The target is an SMI1/KNR4 family protein from Staphylococcus.

Target sequence: MSRNLIDCELIKNKDQYYIVYILQHPTNETIYYLGGLDSDNTKLEMLPNDLKKFYQEIHNGFYFFPGKFMGLQEIKDVNVMSEYDWGVISDLDIHIDFDLHDYIIIFTTGMGGYIIVKTYNDHSNAIVWFDDDEPIYDENIWDILDEWLYLGFTE

Starting nanobody, numbered sequentially along the chain: QVQLVESGGGSVQAGGSLRLSCAASGSLSSFFALAWFRQAPGKGREGVAVIFFEKDYADAVKGRFTISQDNAKNTLYLQMNSLKPEDTAMYYCAATTSVMDDDGAMIPSRYNYWGQGTQVTVSS

The two are predicted to dock like this:
């Protein structure tokens, strides 16, 4: 059953502006998405071109339900993977086949899942990684996001 | 018509801890904001902790209180450590489906679902 958009509202949080998309689930539950509105060019050049266009033209970050935990991260929060402390994850016997200096985390689940893309690339070929599993390579980020928006958060 | 029911209040000596619970009859993830408020005798109701864009706390409780939620149990929590006599109050669980800016998150009139309250008494 599809979620119905019932309203959009402009809000301010910590001097940043967002559109709140307000939807109603068929079970009569209210669902919120947050789309960031403030331009921030500081890290845009490292994004794959299609993601750069989304960030410039649509939203600077796009979050699922209240809070900025799950979703496409605002560009100020995007980090090169080599800057993150992977010490706990390195205790897992997991093979990774990518250089942490060349990749960024663009999407987090807030619960140890990531969508990872290569910097300075024409296309946003994605790696999907949950920290207790092997990464899944060569995914299309837009197909994944469409699927997760359709399936993953309430049905 | 979501109902909120607080529990876990009681009497404790200064320096002690309590954990408040707020059971909801519906899904907590359907609210835009979740909060704990408190009201001391003869005072107005004041915000204590909120889950909004992120967790935020009144200055008086920062570092001592922790708000959290368990969506599987539809329960909001307030862990209160290092309690002081000044923390003596009726504590209320609150929620809202109203969209608001960050400056509204600690304002009681912005919340449209309330529990009955649970008393916390801290003796010196």
């Amino acid at each position: 059953m599809s979620r119905n958009l019932i309203d959009c509202e402009l809000i301010k949080n910590k001097d940043q502006y967002y559109i709140v998309y307000i939807l109603q689930h068929p079970t009569n539950e209210t669902i919120y998405y947050l789309g960031g509105l403030d331009s921030d060019n500081t890290k845009l050049e490292m994004l794959p071109n299609d993601l750069k266009k989304f960030y410039q033209e649509i939203h600077n970050g796009f979050y699922f339900f209240p809070g900025k935990f799950m979703g496409l991260q605002e560009i100020k929060d995007v980090n090169v993977m080599s800057e993150y402390d992977w010490g706990v994850i390195s205790d897992l016997d997991i093979h990774i086949d990518f250089d942490l200096h060349d990749y960024i985390i663009i999407f987090t689940t807030g619960m140890g899942g990531y969508i990872i893309v290569k910097t300075y690339n024409d296309h946003s070929n994605a790696i999907v990684w949950f920290d207790d599993d092997e990464p899944i390579y060569d995914e299309n980020i837009w197909d994944i996001l469409d699927e997760w928006l359709y399936l993953g958060f309430t049905e | 018509q979501v109902q909120l029911v607080e529990s876990g209040g009681g009497s404790v000596q200064a320096g002690g801890s309590l954990r408040l619970s707020c059971a909801a009859s519906g899904s907590l993830s359907s609210f835009f904001a979740l909060a704990w408020f408190r009201q001391a005798p003869g005072k107005g109701r004041e915000g204590v902790a909120v889950i909004f864009f992120e967790k935020d706390y009144a200055d008086a409780v920062k570092g001592r209180f922790t708000i959290s939620q368990d969506n599987a149990k539809n329960t909001l929590y307030l862990q209160m450590n290092s309690l002081k006599p000044e923390d003596t109050a009726m504590y209320y669980c609150a929620a809202t489906t109203s969209v608001m800016d960050d400056d509204g998150a600690m304002i009681p009139s912005r919340y449209n679902y309330w529990g009955q309250g649970t008393q916390v008494t801290v003796s010196s």

Every structure and every effect on binding described here comes from computation, not from experiment.

## Ser30→Leu/Asp101→Leu

We begin with two substitutions in the binder. Ser30, in CDR1, only grazes the target's Glu29, Thr30 and Tyr32. Asp101, in CDR3, rests against target Lys12 and hydrogen-bonds to its backbone.

The predicted verdict on Ser30→Leu/Asp101→Leu is a large setback. The mutant has no reliable pose to inspect. Leucine cannot make the aspartate's side-chain hydrogen bond, which may matter, but either substitution could be responsible. We keep the starting design as the parent sequence.

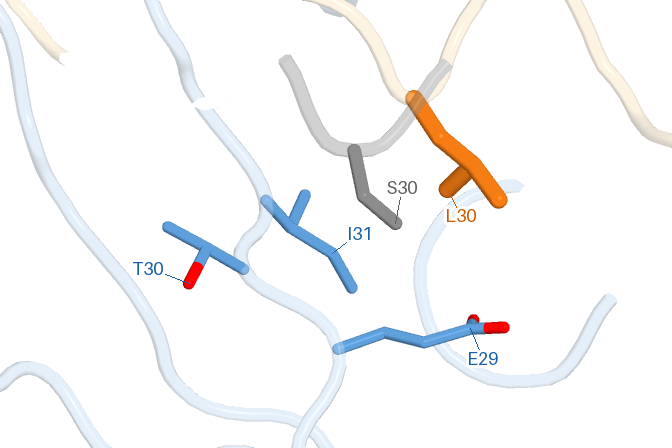
Ser30→Leu near target Glu29, Thr30 and Ile31, with the old side chain gray, the new one orange and the target's residues blue. Only one of the repeated predictions is pictured each time, with dashes for its possible hydrogen bonds; the discussion ignores those that don't recur across predictions.

## Asp56→Glu

Asp56, in the binder's CDR2, has no lasting contact with the target. We evaluate Asp56→Glu, and the resulting binder is predicted to be about as tight as the parent sequence.

The longer side chain reaches target Lys14 and forms a salt bridge. An exposed charge pair often gains little over contact with water, which may explain the lack of benefit. The parent sequence stands.

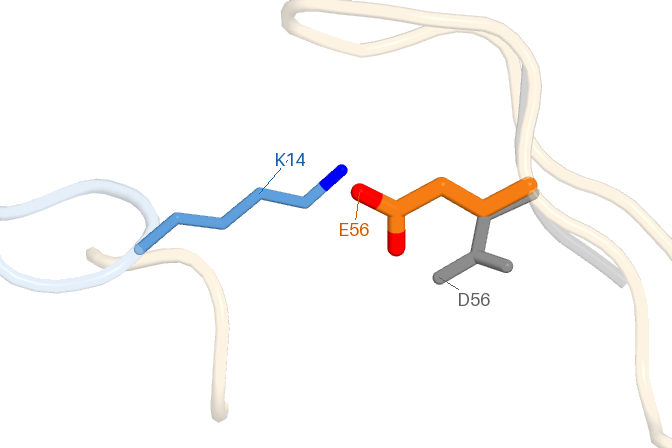
Asp56→Glu beside target Lys14.

## Val99→Ile

The binder's Val99, in CDR3, sits against the target strand residues Glu9, Val20 and Ile22. Set against the parent sequence, the Val99→Ile mutant shows inferior predicted binding.

Isoleucine keeps Glu9 and Ile22 but trades Val20 for Tyr32, while the binder's Phe52 and Phe53 pick up target Phe65. Perhaps even one extra carbon unsettles the fit against these strands. Valine stays.

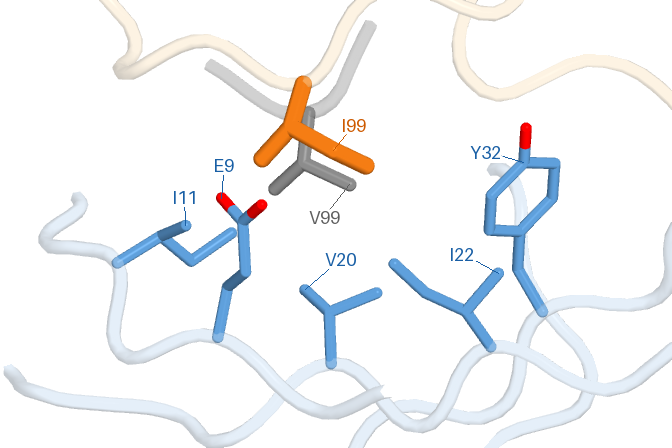
Val99→Ile among target Glu9, Ile11, Val20, Ile22 and Tyr32.

## Phe53→Arg

In CDR2, the binder's Phe53 nestles among target Ile11, Asn13, Tyr18, Leu34 and Lys68, with a backbone hydrogen bond to Lys68. In the Phe53→Arg mutant, the modelled interaction is weakened.

No dependable pose emerges. A positive charge probably suits this largely nonpolar patch poorly, especially beside a lysine. We discard the substitution.

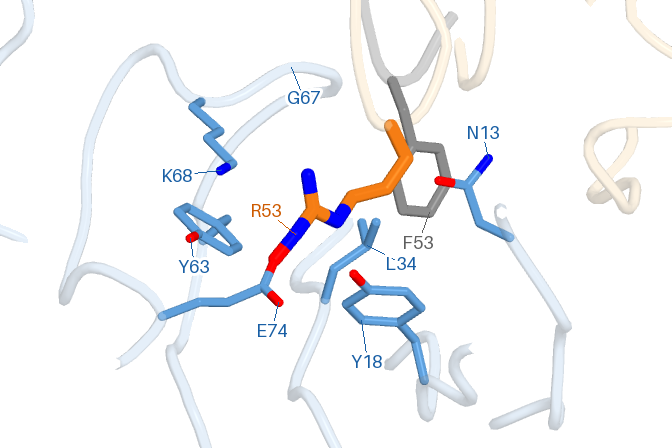
Phe53→Arg with target Asn13, Tyr18, Leu34, Gly67 and Lys68.

## Ser29→Tyr/Ser30→Asn

Now take two neighboring serines in the binder's CDR1. Ser29 brushes target Thr30 and Pro66, and Ser30 brushes Glu29, Thr30 and Tyr32. For Ser29→Tyr/Ser30→Asn, the prediction is an improvement.

Tyr29 lies against the target's loop residues Phe65 and Phe69. Asn30 meets target Glu29 and hydrogen-bonds to the backbone of Thr30. An aromatic ring finds aromatic partners and an amide finds a polar one, so both plausibly help, though we cannot divide the credit. This mutant becomes the parent sequence.

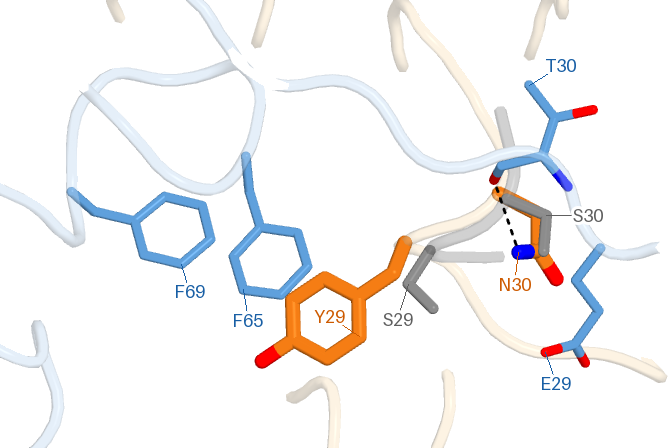
Ser29→Tyr/Ser30→Asn with target Glu29, Thr30, Phe65 and Phe69.

## Phe32→Trp/Phe53→Tyr/Glu54→Asp

The binder's Phe32, in CDR1, covers target Ile11, Val20, Tyr32 and Pro66. Phe53 occupies its patch, with backbone bonds to target Gly67 and Lys68, and Glu54 forms a salt bridge with Lys68. With all three substitutions, we get a binder predicted to be far looser than the parent sequence.

The model cannot place it with confidence. Larger rings may crowd the interface, and the shorter acid may fall short of its lysine, but these remain guesses. None is kept.

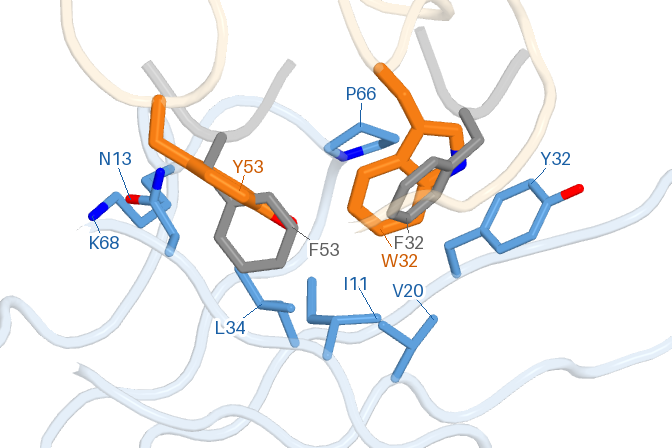
Phe32→Trp/Phe53→Tyr with target Ile11, Asn13, Val20, Tyr32, Leu34, Pro66 and Lys68.

## Phe53→Ile

Here the binder's Phe53 changes alone, from a ring that contacts target Ile11, Asn13, Tyr18, Leu34 and Lys68. Compared with the parent sequence, Phe53→Ile has superior predicted binding.

Isoleucine retains Ile11, Asn13, Tyr18 and Leu34, although the Lys68 contact and the backbone bonds to Gly67 and Lys68 drop away. Lost contacts hardly explain a gain, so I would infer that a compact, branched hydrophobe simply fits better. We carry Ile53 forward.

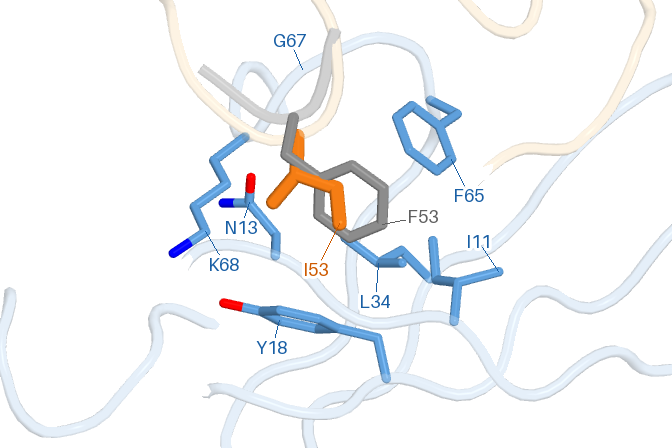
Phe53→Ile among target Ile11, Asn13, Tyr18, Leu34, Phe65, Gly67 and Lys68.

## Ile53→Thr/Glu54→Thr

The binder's Ile53 lies against target Ile11, Asn13, Tyr18 and Leu34, while Glu54 pairs with target Lys68. In the Ile53→Thr/Glu54→Thr mutant, the computed interaction is weakened.

Both threonines hydrogen-bond to target Asn13, but position 53 lets go of Ile11 and Tyr18, and the Lys68 salt bridge disappears. CDR3 also loses contacts with target Lys12. The new hydrogen bonds apparently cannot repay those losses, and the parent sequence is unchanged.

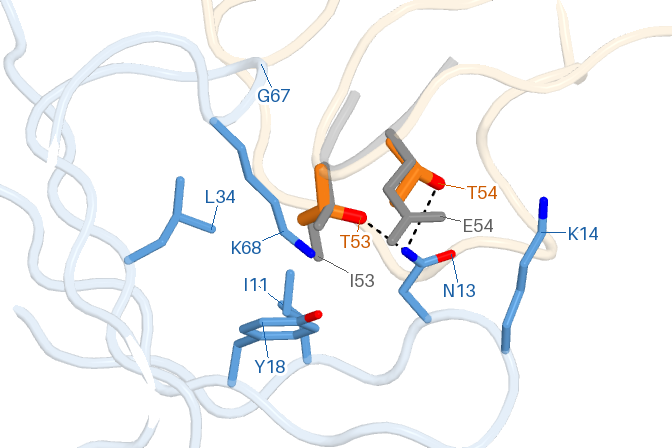
Ile53→Thr/Glu54→Thr with target Ile11, Asn13, Tyr18, Leu34 and Lys68.

## Asn30→Tyr/Phe32→Leu/Phe52→Asp

In the current model, the binder's Asn30 only skims target Thr30, Ile31 and Tyr32. Phe32 contacts target Ile11, Val20, Tyr32 and Phe65. Phe52, in CDR2, leans on target Asn13 and shares a backbone bond with Gly67. Taken together, the three substitutions are a predicted setback.

Tyr30 hardly reaches target Glu29, Leu32 keeps only Tyr32 and Phe65, and Asp52 keeps only the backbone bond. CDR2 gains contacts elsewhere, but the binder's Val99 loses target Ile22 and Tyr32. Thinner packing may contribute, though no single substitution can be blamed. We keep none.

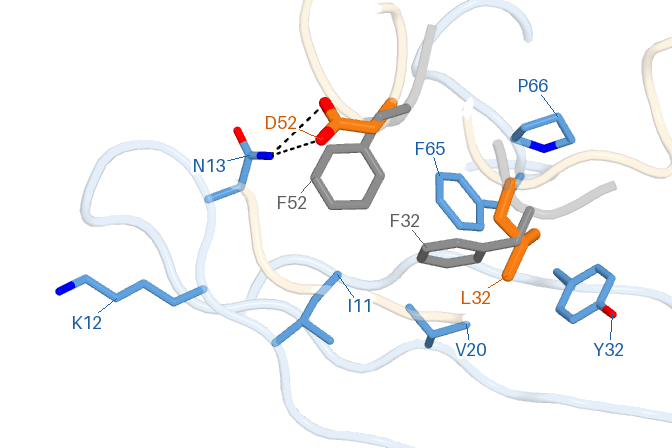
Phe32→Leu/Phe52→Asp with target Ile11, Asn13, Val20, Tyr32 and Phe65.

## Phe31→Trp/Asp102→Thr

The binder's Phe31, in CDR1, lightly touches target Tyr32 and Pro66. Asp102, in CDR3, makes a salt bridge and a backbone bond with target Lys12, rests on Asn13 and hydrogen-bonds to the backbone of Lys14. Phe31→Trp/Asp102→Thr gives a binder expected to be looser than the parent sequence.

Trp31 remains peripheral. Thr102 hydrogen-bonds to Asn13 and the Lys14 backbone but loses both links to Lys12, and some packing elsewhere slips. Releasing Lys12 is a plausible cost, although it is not tested alone. The parent sequence stays.

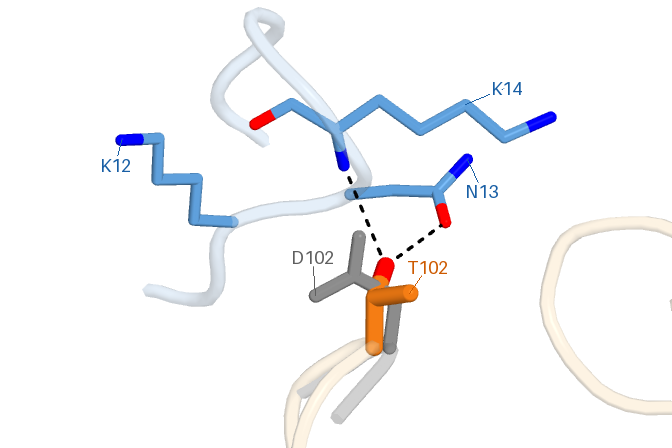
Asp102→Thr beside target Lys12, Asn13 and Lys14.

## Phe32→Val/Asp56→Glu/Gly104→Glu

The binder's Phe32 spans target Ile11, Val20, Tyr32 and Phe65. Asp56 just reaches target Lys14, and Gly104, in CDR3, has no persistent partner. Against the parent sequence, this triple mutant's predicted binding is superior.

Val32 keeps Tyr32 and Phe65, Glu56 bridges to Lys14, and Glu104 still has no partner. The surroundings shift too: the binder's Tyr29 gains target Phe64, Asn30 hydrogen-bonds to target Glu29, and the binder's Leu34 meets target Pro66, while Phe52, Thr97 and Val99 each give up a contact.

A smaller residue at 32 might let CDR1 settle differently. But Leu32 appeared in a weaker mutant, and Glu56 alone was neutral earlier, so the credit belongs to the combination. All three enter the parent sequence.

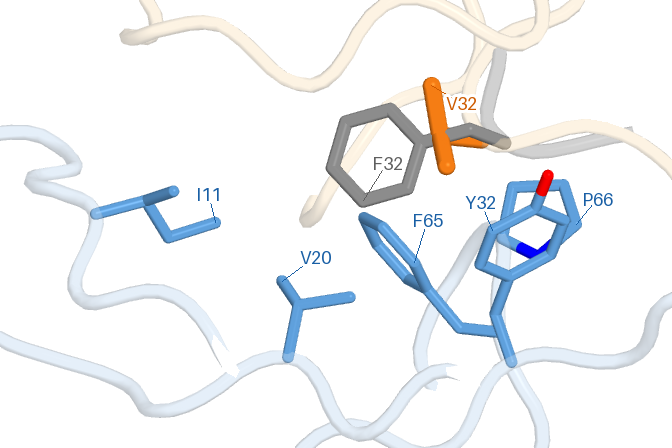
Phe32→Val with target Ile11, Val20, Tyr32, Phe65 and Pro66.

## Ile53→Glu

The binder's Ile53 now contacts target Ile11, Asn13, Tyr18, Leu34, Phe65 and Lys68. In the Ile53→Glu mutant, the predicted interaction is greatly weakened.

Glutamate hydrogen-bonds to Asn13 but loses Ile11 and Phe65, and the binder's Asn30 loses its bond to target Glu29. Burying a charge here is probably expensive. Arginine also fared poorly, which suggests that the patch disfavors either sign. Isoleucine stays.

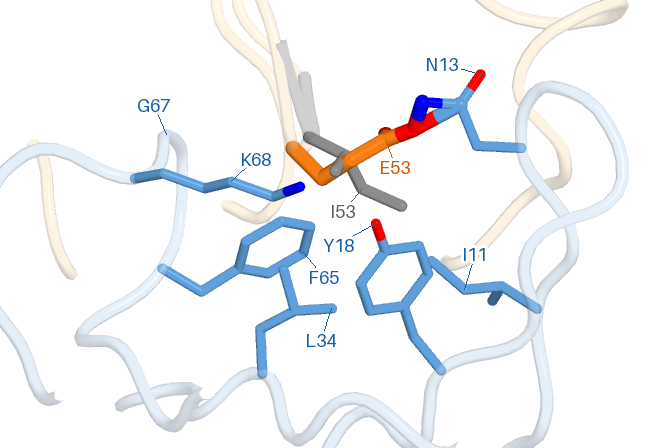
Ile53→Glu among target Ile11, Asn13, Tyr18, Leu34, Phe65 and Lys68.

## Asn30→Arg/Phe31→Trp/Val99→Trp

The binder's Asn30 hydrogen-bonds to target Glu29 and the Thr30 backbone. Phe31 grazes target Tyr32, Phe65 and Pro66, and Val99 sits on Glu9 and Val20. The computed result of the three substitutions is a large setback.

Arg30 finds no stable partner, despite the nearby glutamate, and Trp31 remains marginal. Trp99 spreads over target Ile11, Val20, Tyr32 and Pro66, while the binder's Tyr29, Val32 and Phe52 lose contacts. The bulky ring may displace its neighbors, and the lost Asn30 bonds may add to the cost. We set this mutant aside.

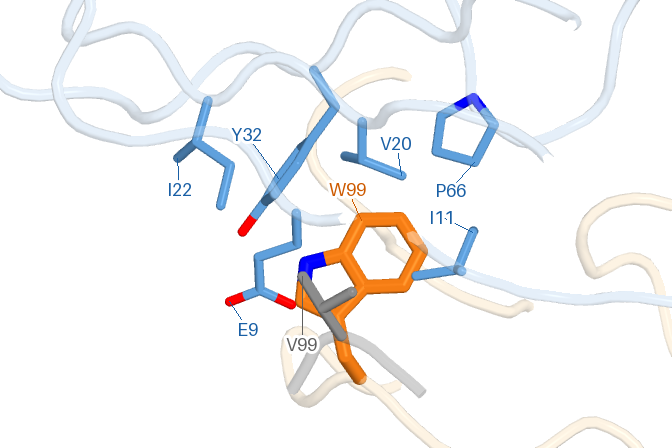
Val99→Trp with target Glu9, Ile11, Val20, Ile22, Tyr32 and Pro66.

## Leu28→Asn/Asp102→Glu

The binder's Leu28, in CDR1, only brushes target Pro66. Asp102 lies along target Lys12, Asn13 and Lys14, hydrogen-bonding to the backbone at both lysines. With Leu28→Asn/Asp102→Glu, the binder is predicted to be looser than the parent sequence.

Asn28 is equally marginal. Glu102 keeps Asn13 and Lys14, but both it and the binder's Asp101 lose their bonds to the Lys12 backbone, and Tyr29 loses target Phe65. Since the charge is preserved, side-chain length may matter here, though position 28 could contribute. Neither substitution is retained.

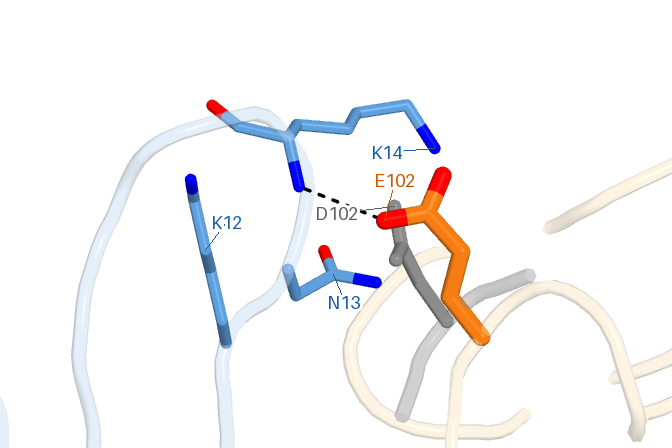
Asp102→Glu beside target Lys12, Asn13 and Lys14.

## Asn30→Ser/Val32→Phe/Ile53→Phe

These substitutions restore three starting residues. The binder's Asn30 currently bonds to target Glu29 and Thr30, Val32 contacts Tyr32 and Phe65, and Ile53 fills its nonpolar patch. Next to the parent sequence, the mutant's modelled binding is far inferior.

Ser30 loses the hydrogen bonds, and neither phenylalanine holds target Phe65. CDR3 regains some contacts, but packing against target Phe64, Pro66 and Phe69 is lost elsewhere in the binder. This suggests that engaging that stretch matters more than the recovered contacts. The parent sequence holds.

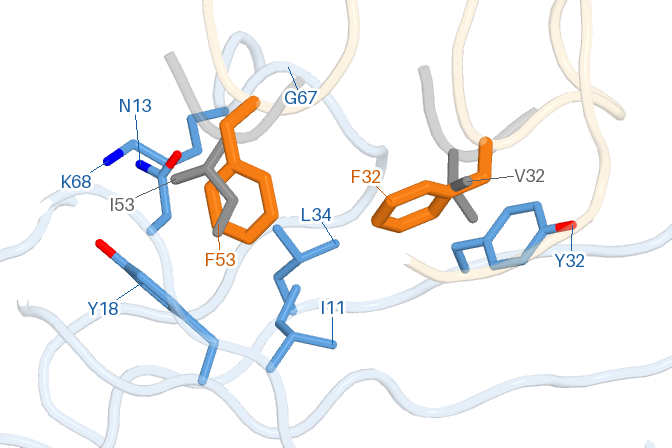
Val32→Phe/Ile53→Phe with target Ile11, Asn13, Tyr18, Tyr32, Leu34 and Lys68.

## Phe52→Gln

The binder's Phe52 lies against target Ile11 and Phe65 and shares a backbone bond with Gly67. In the Phe52→Gln mutant, the predicted interaction is essentially preserved.

Glutamine keeps these same contacts, while the binder's Glu54 gains a salt bridge to target Lys76 and Val99 reaches Ile11. The ring seems dispensable here, perhaps because the hydrogen bond uses only the backbone. With no clear gain, we keep phenylalanine.

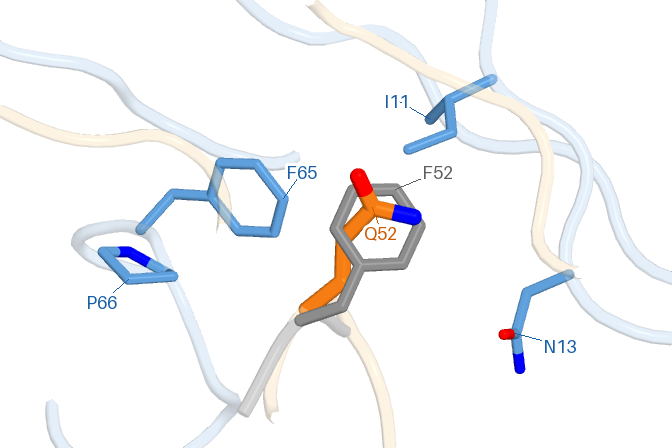
Phe52→Gln with target Ile11, Asn13, Phe65 and Pro66.

## What this target wants

The best design carries Ser29→Tyr/Ser30→Asn/Phe32→Val/Phe53→Ile/Asp56→Glu/Gly104→Glu. It is predicted to bind far better than the start, with moderate confidence in the modelled interface.

Final sequence: QVQLVESGGGSVQAGGSLRLSCAASGSLYNFVALAWFRQAPGKGREGVAVIFIEKEYADAVKGRFTISQDNAKNTLYLQMNSLKPEDTAMYYCAATTSVMDDDEAMIPSRYNYWGQGTQVTVSS

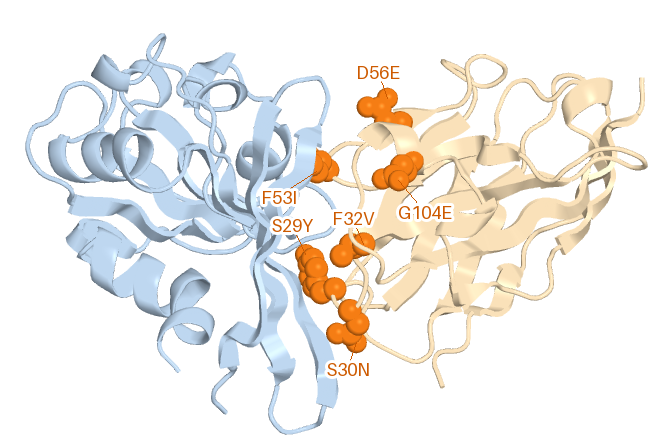
The whole final complex, with the target pale blue, the binder pale orange and the side chains that differ from the start as orange spheres.

The clearest preference in the predictions is at binder position 53: a compact hydrophobe, isoleucine, against target Ile11, Tyr18 and Leu34. In CDR1 they favor an aromatic Tyr29 against target Phe64 and Phe65, a hydrogen-bonding Asn30 at target Glu29 and Thr30, and a small Val32, each supported only in combination.

In CDR3 they favor keeping valine at 99, and aspartates at 101 and 102 along the target's Lys12 to Lys14 backbone. Binder position 52 bonds to target Gly67 through its backbone and accepts either phenylalanine or glutamine. Glutamates at 54 and 56 complement target Lys68 and Lys14, although the Lys14 bridge alone brings no predicted gain.

The predictions argue against charge at 53, extra bulk at 99, and changes that pull CDR3 off the target's Lys12 backbone or loosen the binder's hold on target Phe64 through Phe69.